# Fitting an antibody to a helix and a charged loop

A binder at this site has to cover a partly nonpolar helix while accommodating the acidic and basic side chains around it. Burying nonpolar surface is usually favorable, but taking a charge out of water is costly unless it gains a partner. The target is a Bacillaceae protein annotated as group-specific protein, and the binder is an antibody Fv.

Target sequence: MAEVYNFKDYQKKKKGRSFQDERTTVAIYKSVVHYVHMYIEPQYEEPFEHLTTNICVPELYKYNKGKFLETFASLLAYWNIEPHPESDIPRGEEFNYFPTIGHLCFYIEKRVKGL

Starting design: VH: QVQLVQSGAEVKKPGASVKVSCKASGYNFKSYGISWVRQAPGQGLEWMGVIDSGGFAKYAQKLQGRVTMTTDTSTSTAYMELRSLRSDDTAVYYCARSGYFGLSVWGQGTTVTVSS VL: DIQMTQSPSSLSASVGDRVTITCRASEDIYILLSWYQQKPGKAPKLLIYAARHLYTGVPSRFSGSGSGTDFTLTISSLQPEDFATYYCQQNYEGRTFGQGTKLEIK

Computed backbone of the complex, before any changes:
């Protein structure tokens, strides 16, 4: 189960990691906010202030699975990740696997860092 | 580099079984499933099923009961066994790395010929 | 099973032409559609995933569009190496393929 974050908490939980590891963690969070913001309505002037890691994803997308899948596809393309649906994220269970932005961040982090 | 290498061609009689292997290299085998796809001479692609490294398998309805897919994570190898072979099972059998959005890397194919 | 219907079944075109191939799903598959290229005697190669994302190394003349039930693969300026058979595949439930579209040189 992924931990829930906001941006400041996300950075705090990475204390004690290498400089490069911390830069990667921040880059992951920035990419998640960017692509989430791209596919939701309404758009925010300050997405980093509104799209914190504890924000509820299903509510953010108004349960629009198609818009979430657009976000997810864009993130996987950006990070060159190819997960398997039958064992990793079962089809139709996407909102259950990603209840918050923090869960998206953690998912990407594990695969980028080989955890 | 990511690579899937399949076992060699097979000639079988009707009623026999065939087991094709697919050895993966160049990526984390546990992170992806392996789909099996076949293609009869002059025909299109037919998805047969998928297996993950944990042993979860899902088969095409047409082949349910005749096909078994397995993996051996210690050797990064997937297997597909098709039983009770018929002449219309003559095809090239492919394995492919199965991702969330598609089949990203394919093996070279294994020709299985079923004739009396 | 989700049925995938490609159009046309075959077409002839010249180098430099814009080519459009369509794929229709029997039910809503969102963006869960991929496109493959296959040359005779060779394994298929992934071109496009999630309806519109180019797979690594695929030339930018290939593009995909669509969502829901109607999808399009476009080759903006046909090259000699693009003569092949093209398949769509849904990835929503099962992973069924369309019947293929053979693209031949005119």
């Amino acid at each position: 189960m992924a931990e829930v974050y906001n941006f400041k908490d996300y950075q705090k939980k990475k204390k004690g990691r290498s400089f490069q590891d911390e830069r990667t963690t921040v880059a992951i969070y920035k990419s998640v906010v960017h692509y989430v913001h791209m596919y939701i309505e309404p758009q925010y002037e300050e997405p980093f202030e509104h799209l914190t890691t504890n924000i509820c994803v299903p509510e953010l997308y108004k349960y629009n699975k198609g818009k979430f899948l657009e976000t997810f596809a864009s993130l996987l393309a950006y990070w060159n990740i190819e997960p398997h649906p039958e064992s990793d994220i079962p089809r139709g269970e996407e909102f259950n696997y990603f209840p918050t932005i923090g869960h998206l961040c953690f998912y990407i982090e594990k695969r980028v860092k080989g955890l | 580099q990511v690579q899937l290498v399949q076992s060699g061609a097979e000639v079988k009689k009707p009623g026999a079984s065939v087991k094709v292997s697919c050895k993966a290299s160049g990526y984390n085998f546990k992170s992806y499933g392996i789909s099996w796809v076949r293609q009869a001479p002059g025909q299109g692609l037919e998805w047969m099923g998928v297996i993950d490294s944990g042993g979860f398998a899902k088969y095409a309805q047409k082949l349910q009961g005749r096909v078994t897919m397995t993996t051996d994570t210690s050797t990064s190898t997937a297997y597909m066994e098709l039983r009770s072979l018929r002449s219309d099972d003559t095809a090239v059998y492919y394995c492919a790395r199965s991702g969330y959005f598609g089949l990203s890397v394919w093996g070279q194919g294994t020709t299985v010929t079923v004739s009396s | 099973d989700i049925q995938m219907t490609q159009s046309p079944s075959s077409l002839s075109a010249s180098v430099g032409d814009r080519v459009t191939i369509t794929c229709r799903a029997s039910e809503d598959i969102y963006i869960l559609l991929s496109w493959y290229q296959q040359k005779p005697g060779k394994a298929p190669k992934l071109l496009i995933y999630a309806a519109r994302h180019l797979y690594t190394g695929v030339p930018s003349r290939f593009s995909g569009s669509g969502s829901g039930t109607d999808f399009t693969l476009t080759i903006s300026s046909l090259q000699p190496e693009d003569f092949a058979t093209y398949y769509c595949q849904q990835n929503y439930e099962g992973r069924t393929f369309g019947q293929g579209t053979k693209l031949e040189i005119k």

All structures and outcomes here are predictions from a structural model, plausible but not verified by experiment. Binder residues carry the prefix VH or VL, and unprefixed residues belong to the target. Numbering is sequential along each chain and follows no antibody scheme. Each variant is made from, and compared with, the working design, the best one so far.

## The heavy-chain loops

The first variant is VH G33K + VH Y100N. The CDR-H1 glycine only grazes target H84. The CDR-H3 tyrosine nestles among L69, F72, P83, P85 and I89 and hydrogen-bonds to R91 and E94.

The pair ranks far lower. The asparagine retains only packing against R91, and the lysine hardly reaches S87. Losing the aromatic ring is a likely cause, although the lysine may share the blame.

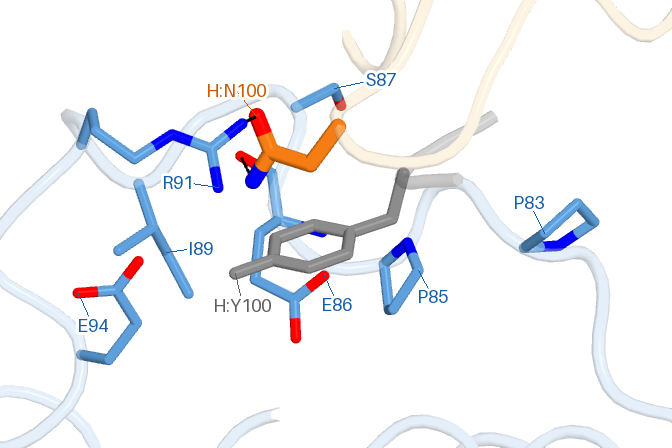
VH Y100N near target P83, I89, R91 and E94, with the old side chain gray, the new one orange and target residues blue. Here and below, any dashes link polar atoms that lie close in one sampled model; the discussion ignores those that don't recur across predictions.

VH Y32V replaces a CDR-H1 tyrosine that lies against target E82. The ranking is essentially unchanged, and the starting design stays. Valine just brushes H84 and P85, while VL T56 gains a hydrogen bond to N80. The ring appears dispensable here.

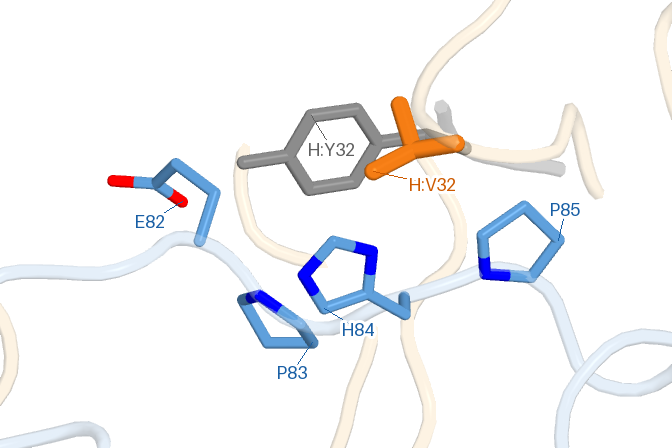
VH Y32V beside target E82, P83, H84 and P85.

VH G33Y + VH S98L enlarges two small residues, in CDR-H1 and CDR-H3, that each skim target H84. This variant ranks about level with the working design and is not kept. The tyrosine covers P85, E86 and S87 and hydrogen-bonds to the S87 backbone, but the leucine finds no lasting partner and VH D52 loses its packing against S87. The gains and losses may cancel.

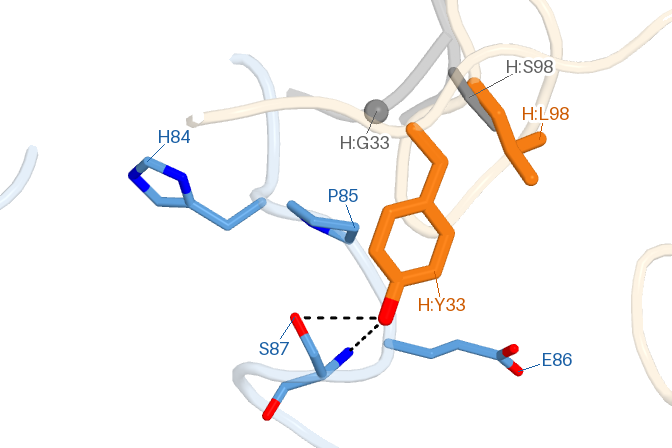
VH G33Y + VH S98L with target H84, P85, E86 and S87.

## CDR-H3 between helix and loop

In VH F101T + VL L32V, the original CDR-H3 phenylalanine rests on target F72, A73 and L76, and the CDR-L1 leucine meets L69 and R91. The change is predicted to destabilize the complex greatly. The model cannot place this antibody reliably, so its new contacts are unknown. Shrinking both side chains plausibly leaves too little nonpolar cover for the helix.

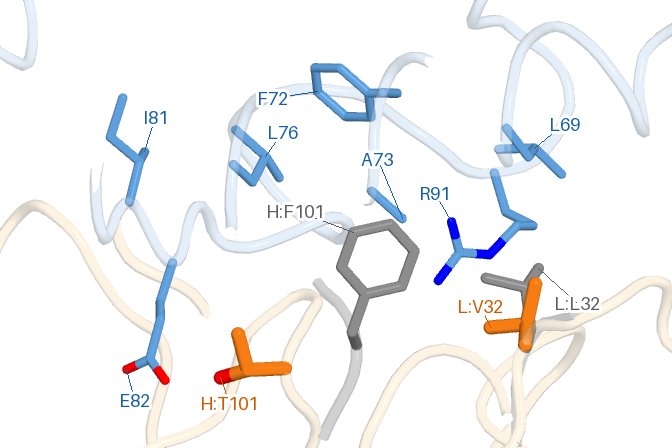
VH F101T + VL L32V overlaid on the working design's pose, with target L69, F72, A73, L76 and R91.

VH G102M adds a side chain at a CDR-H3 position that has no persistent target contact. It ranks higher and becomes the working design. Methionine settles against E82 and P83, and VL T56 gains a hydrogen bond to N80. The flexible, nonpolar side chain probably fills unused space beside the proline ring.

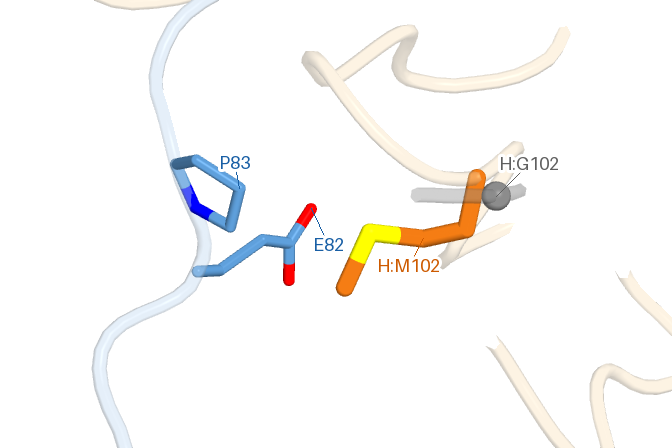
VH G102M next to target E82 and P83.

VH F101L + VH S104G alters the phenylalanine, now touching target F72, A73, L76 and P83, and a CDR-H3 serine that hydrogen-bonds to E82. The result ranks lower. Leucine keeps only A73 and L76, glycine loses the hydrogen bond, and VH M102 slips off P83. Either reduced packing or poorer pairing of E82 could be responsible.

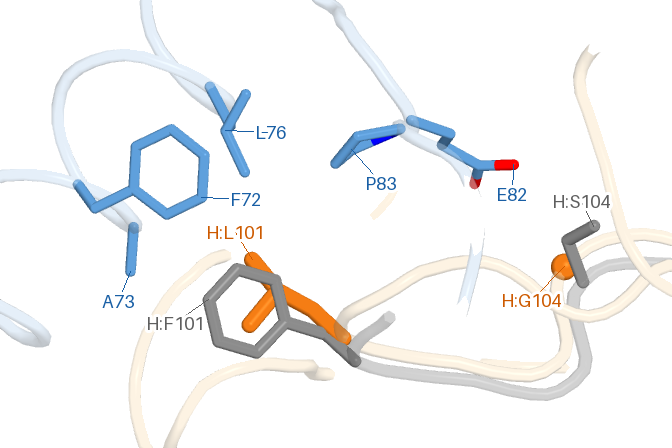
VH F101L + VH S104G with target F72, A73, L76, E82 and P83.

## The light chain and the target's charges

VL N91K changes a CDR-L3 asparagine whose backbone hydrogen-bonds to target R91. A large destabilization is predicted, and no dependable arrangement of the complex emerges. Repulsion is a reasonable inference, since the lysine adds positive charge where target R91 and VL R95 already lie close together.

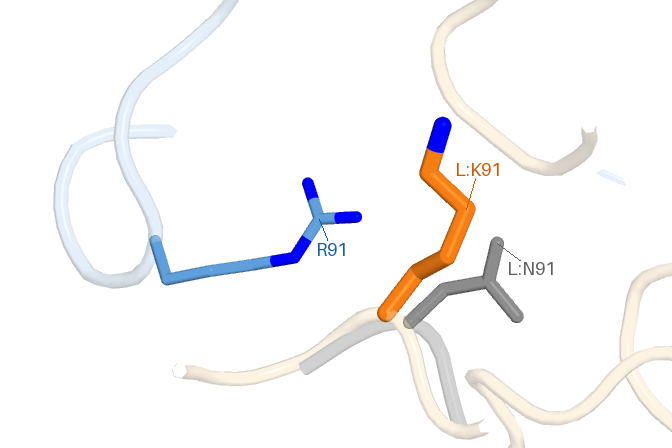
VL N91K and target R91.

VL R52S replaces the CDR-L2 arginine that forms a salt bridge with target E70. This variant ranks lower. Serine makes no sustained contact with the target, which suggests that the arginine's reach and positive charge are useful at this acidic spot on the helix.

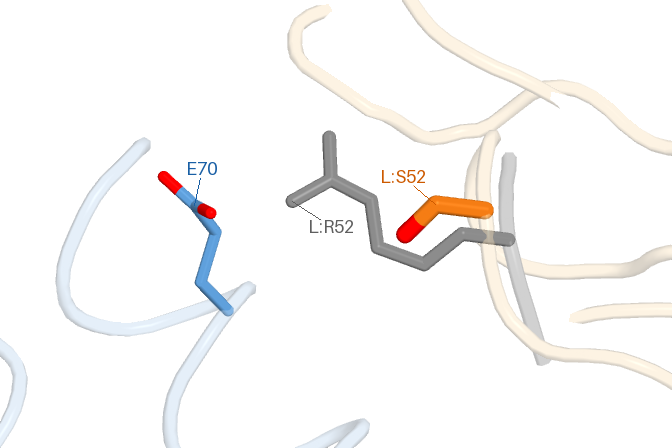
VL R52S and target E70.

VH Y100H + VL N91Q revisits two neighbors of target R91: the tyrosine that also reaches L69, F72 and E94, and the asparagine that bonds through its backbone. Together they rank far below the working design. Glutamine preserves the backbone bond. Histidine holds P83, I89 and R91 but gives up L69, F72 and E94. The smaller ring may be unable to span the site, though its effect is not isolated.

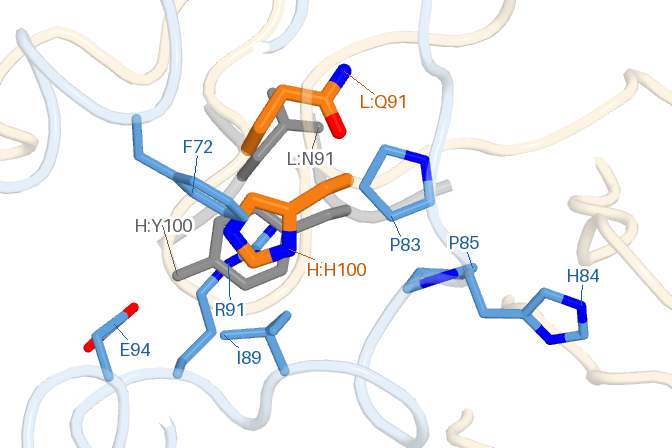
VH Y100H + VL N91Q among target F72, P83, I89, R91 and E94.

## CDR-H1 and the surrounding contacts

In VH Y32H + VL I31T, the original tyrosine lies against target E82 and hydrogen-bonds to its backbone, while the CDR-L1 isoleucine touches L69 and E70. The pair is predicted to destabilize the complex. Histidine keeps the packing without the bond, threonine loses L69, and VH Y100 loses its backbone bond to P83. Since valine is tolerated at VH 32, the loss of L69 packing is a plausible cause, but histidine may bring its own cost.

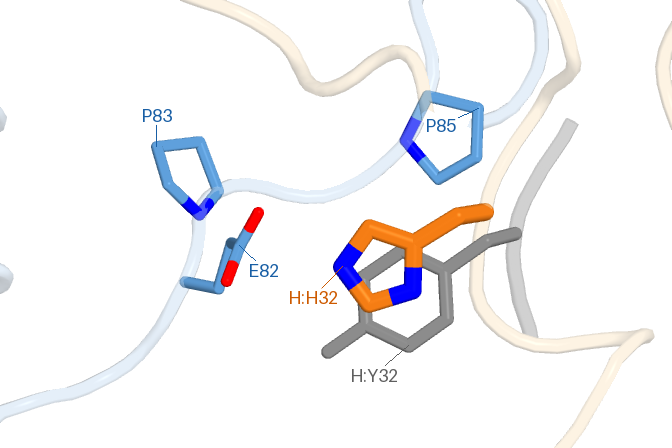
VH Y32H near target E82, P83 and P85.

VH Y32V + VH G99S replaces the same tyrosine along with a CDR-H3 glycine that lightly contacts target P83, H84 and P85. The combination ranks higher, and both replacements are carried forward. Serine fits against E82 and P83 while valine makes only glancing contact, although VH Y100 gives up some hydrogen bonding. The serine's added packing probably explains the gain, because VH Y32V alone is neutral, albeit in a design without VH M102.

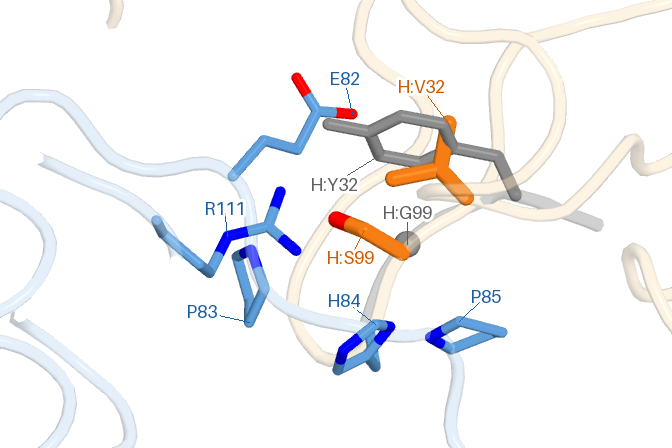
VH Y32V + VH G99S with target E82, P83, H84 and P85.

VH F101D + VL Y49M changes the phenylalanine over target F72, A73 and L76 and a framework tyrosine resting on A77. The variant ranks much lower, and its position on the target is too uncertain to read contacts from. Pressing aspartate against a nonpolar patch would be expected to cost hydration with no charge partner in return. The methionine's part is unknown.

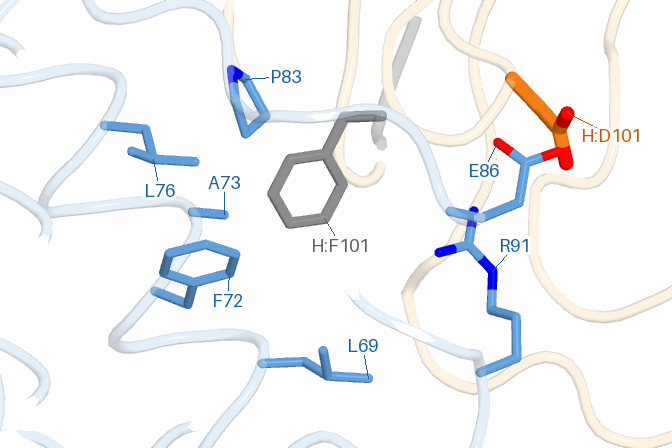
VH F101D superimposed on the working design's pose, with target F72, A73 and L76.

VH V32N + VL Y92E replaces the valine that skims target E82, P83 and P85, and a CDR-L3 tyrosine whose backbone bonds to R91. This pair is predicted to stabilize the complex and enters the working design. Asparagine hydrogen-bonds to the P83 backbone, glutamate forms a salt bridge with K65, and VL Y30 regains contact with K65. Both new side chains find complementary partners, so either or both may contribute.

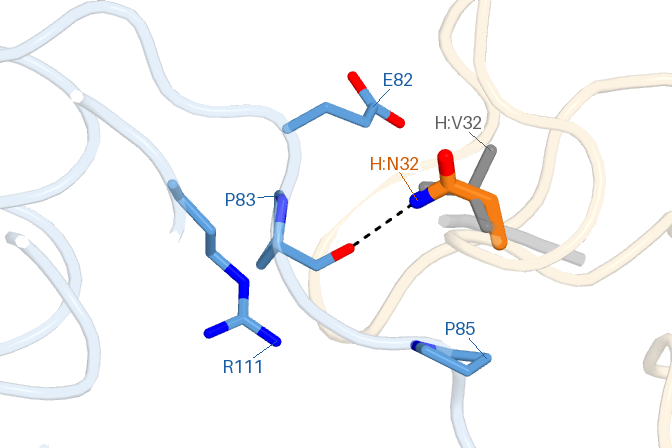
VH V32N beside target E82, P83 and P85.

## Along the helix to E82

VH F101D + VL Y30Q again replaces the phenylalanine on target F72, A73 and L76, this time together with a CDR-L1 tyrosine lying across K65, G66 and L69. The ranking falls sharply. Aspartate loses the helix patch and only grazes P83 and R91, glutamine keeps G66 and L69 but not K65, and VH N32 loses its bond to P83. Both variants with this aspartate fare badly, which is consistent with a need for nonpolar bulk, though neither tests it alone.

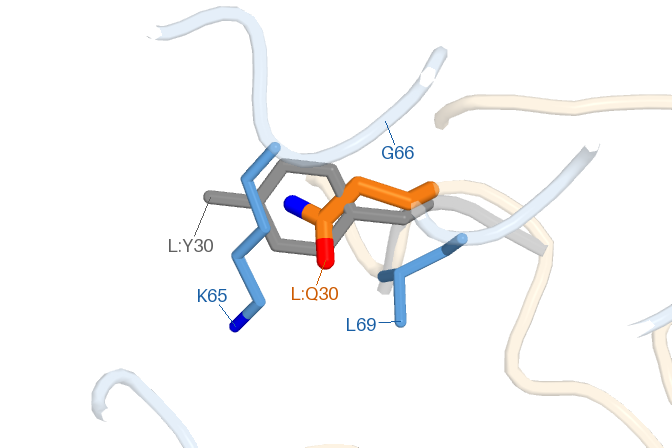
VL Y30Q with target K65, G66 and L69.

VH R97G + VL Y49R changes a CDR-H3 arginine salt-bridged to target E82 and the framework tyrosine, which rests on A77 and hydrogen-bonds to its backbone. The variant ranks lower. Glycine has no stable contact, the new arginine merely brushes L76, A77 and E82, and VH N32 and VH S99 lose their hydrogen bonds to the target loop. A disrupted network around E82, lost packing on A77, or both could explain the drop.

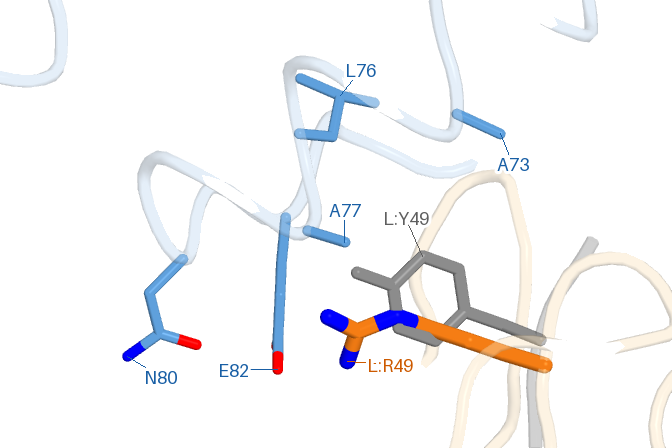
VL Y49R near target L76, A77, N80 and E82.

## The whole interface

The best design overall carries VH Y32N + VH G99S + VH G102M + VL Y92E. It ranks far higher than the start, and its interface is predicted with confidence.

Final design: VH: QVQLVQSGAEVKKPGASVKVSCKASGYNFKSNGISWVRQAPGQGLEWMGVIDSGGFAKYAQKLQGRVTMTTDTSTSTAYMELRSLRSDDTAVYYCARSSYFMLSVWGQGTTVTVSS VL: DIQMTQSPSSLSASVGDRVTITCRASEDIYILLSWYQQKPGKAPKLLIYAARHLYTGVPSRFSGSGSGTDFTLTISSLQPEDFATYYCQQNEEGRTFGQGTKLEIK

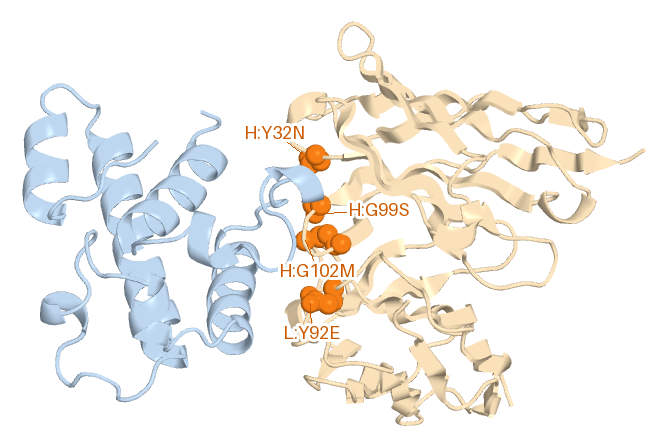
The final complex, with the target pale blue, the binder pale orange and side chains that differ from the start as orange spheres.

The predictions favor an aromatic center in CDR-H3, with VH Y100 spanning target L69, F72, R91 and E94 and VH F101 covering F72, A73 and L76. The evidence for both comes from paired replacements. Beside them, methionine at VH 102 and probably serine at VH 99 suit the surface around P83 better than glycine does.

Around that center, the favored design matches the target's polar groups. VL R52 pairs with E70, VL E92 with K65, and VH N32 with the P83 backbone, while VH R97, VH S99 and VH S104 all engage E82. VL Y30, VL I31, VL L32 and VL Y49 extend the packing along the helix. The predictions argue against shrinking the central aromatics, placing an acid on the nonpolar patch, removing the partners of E70 or E82, and adding positive charge beside target R91.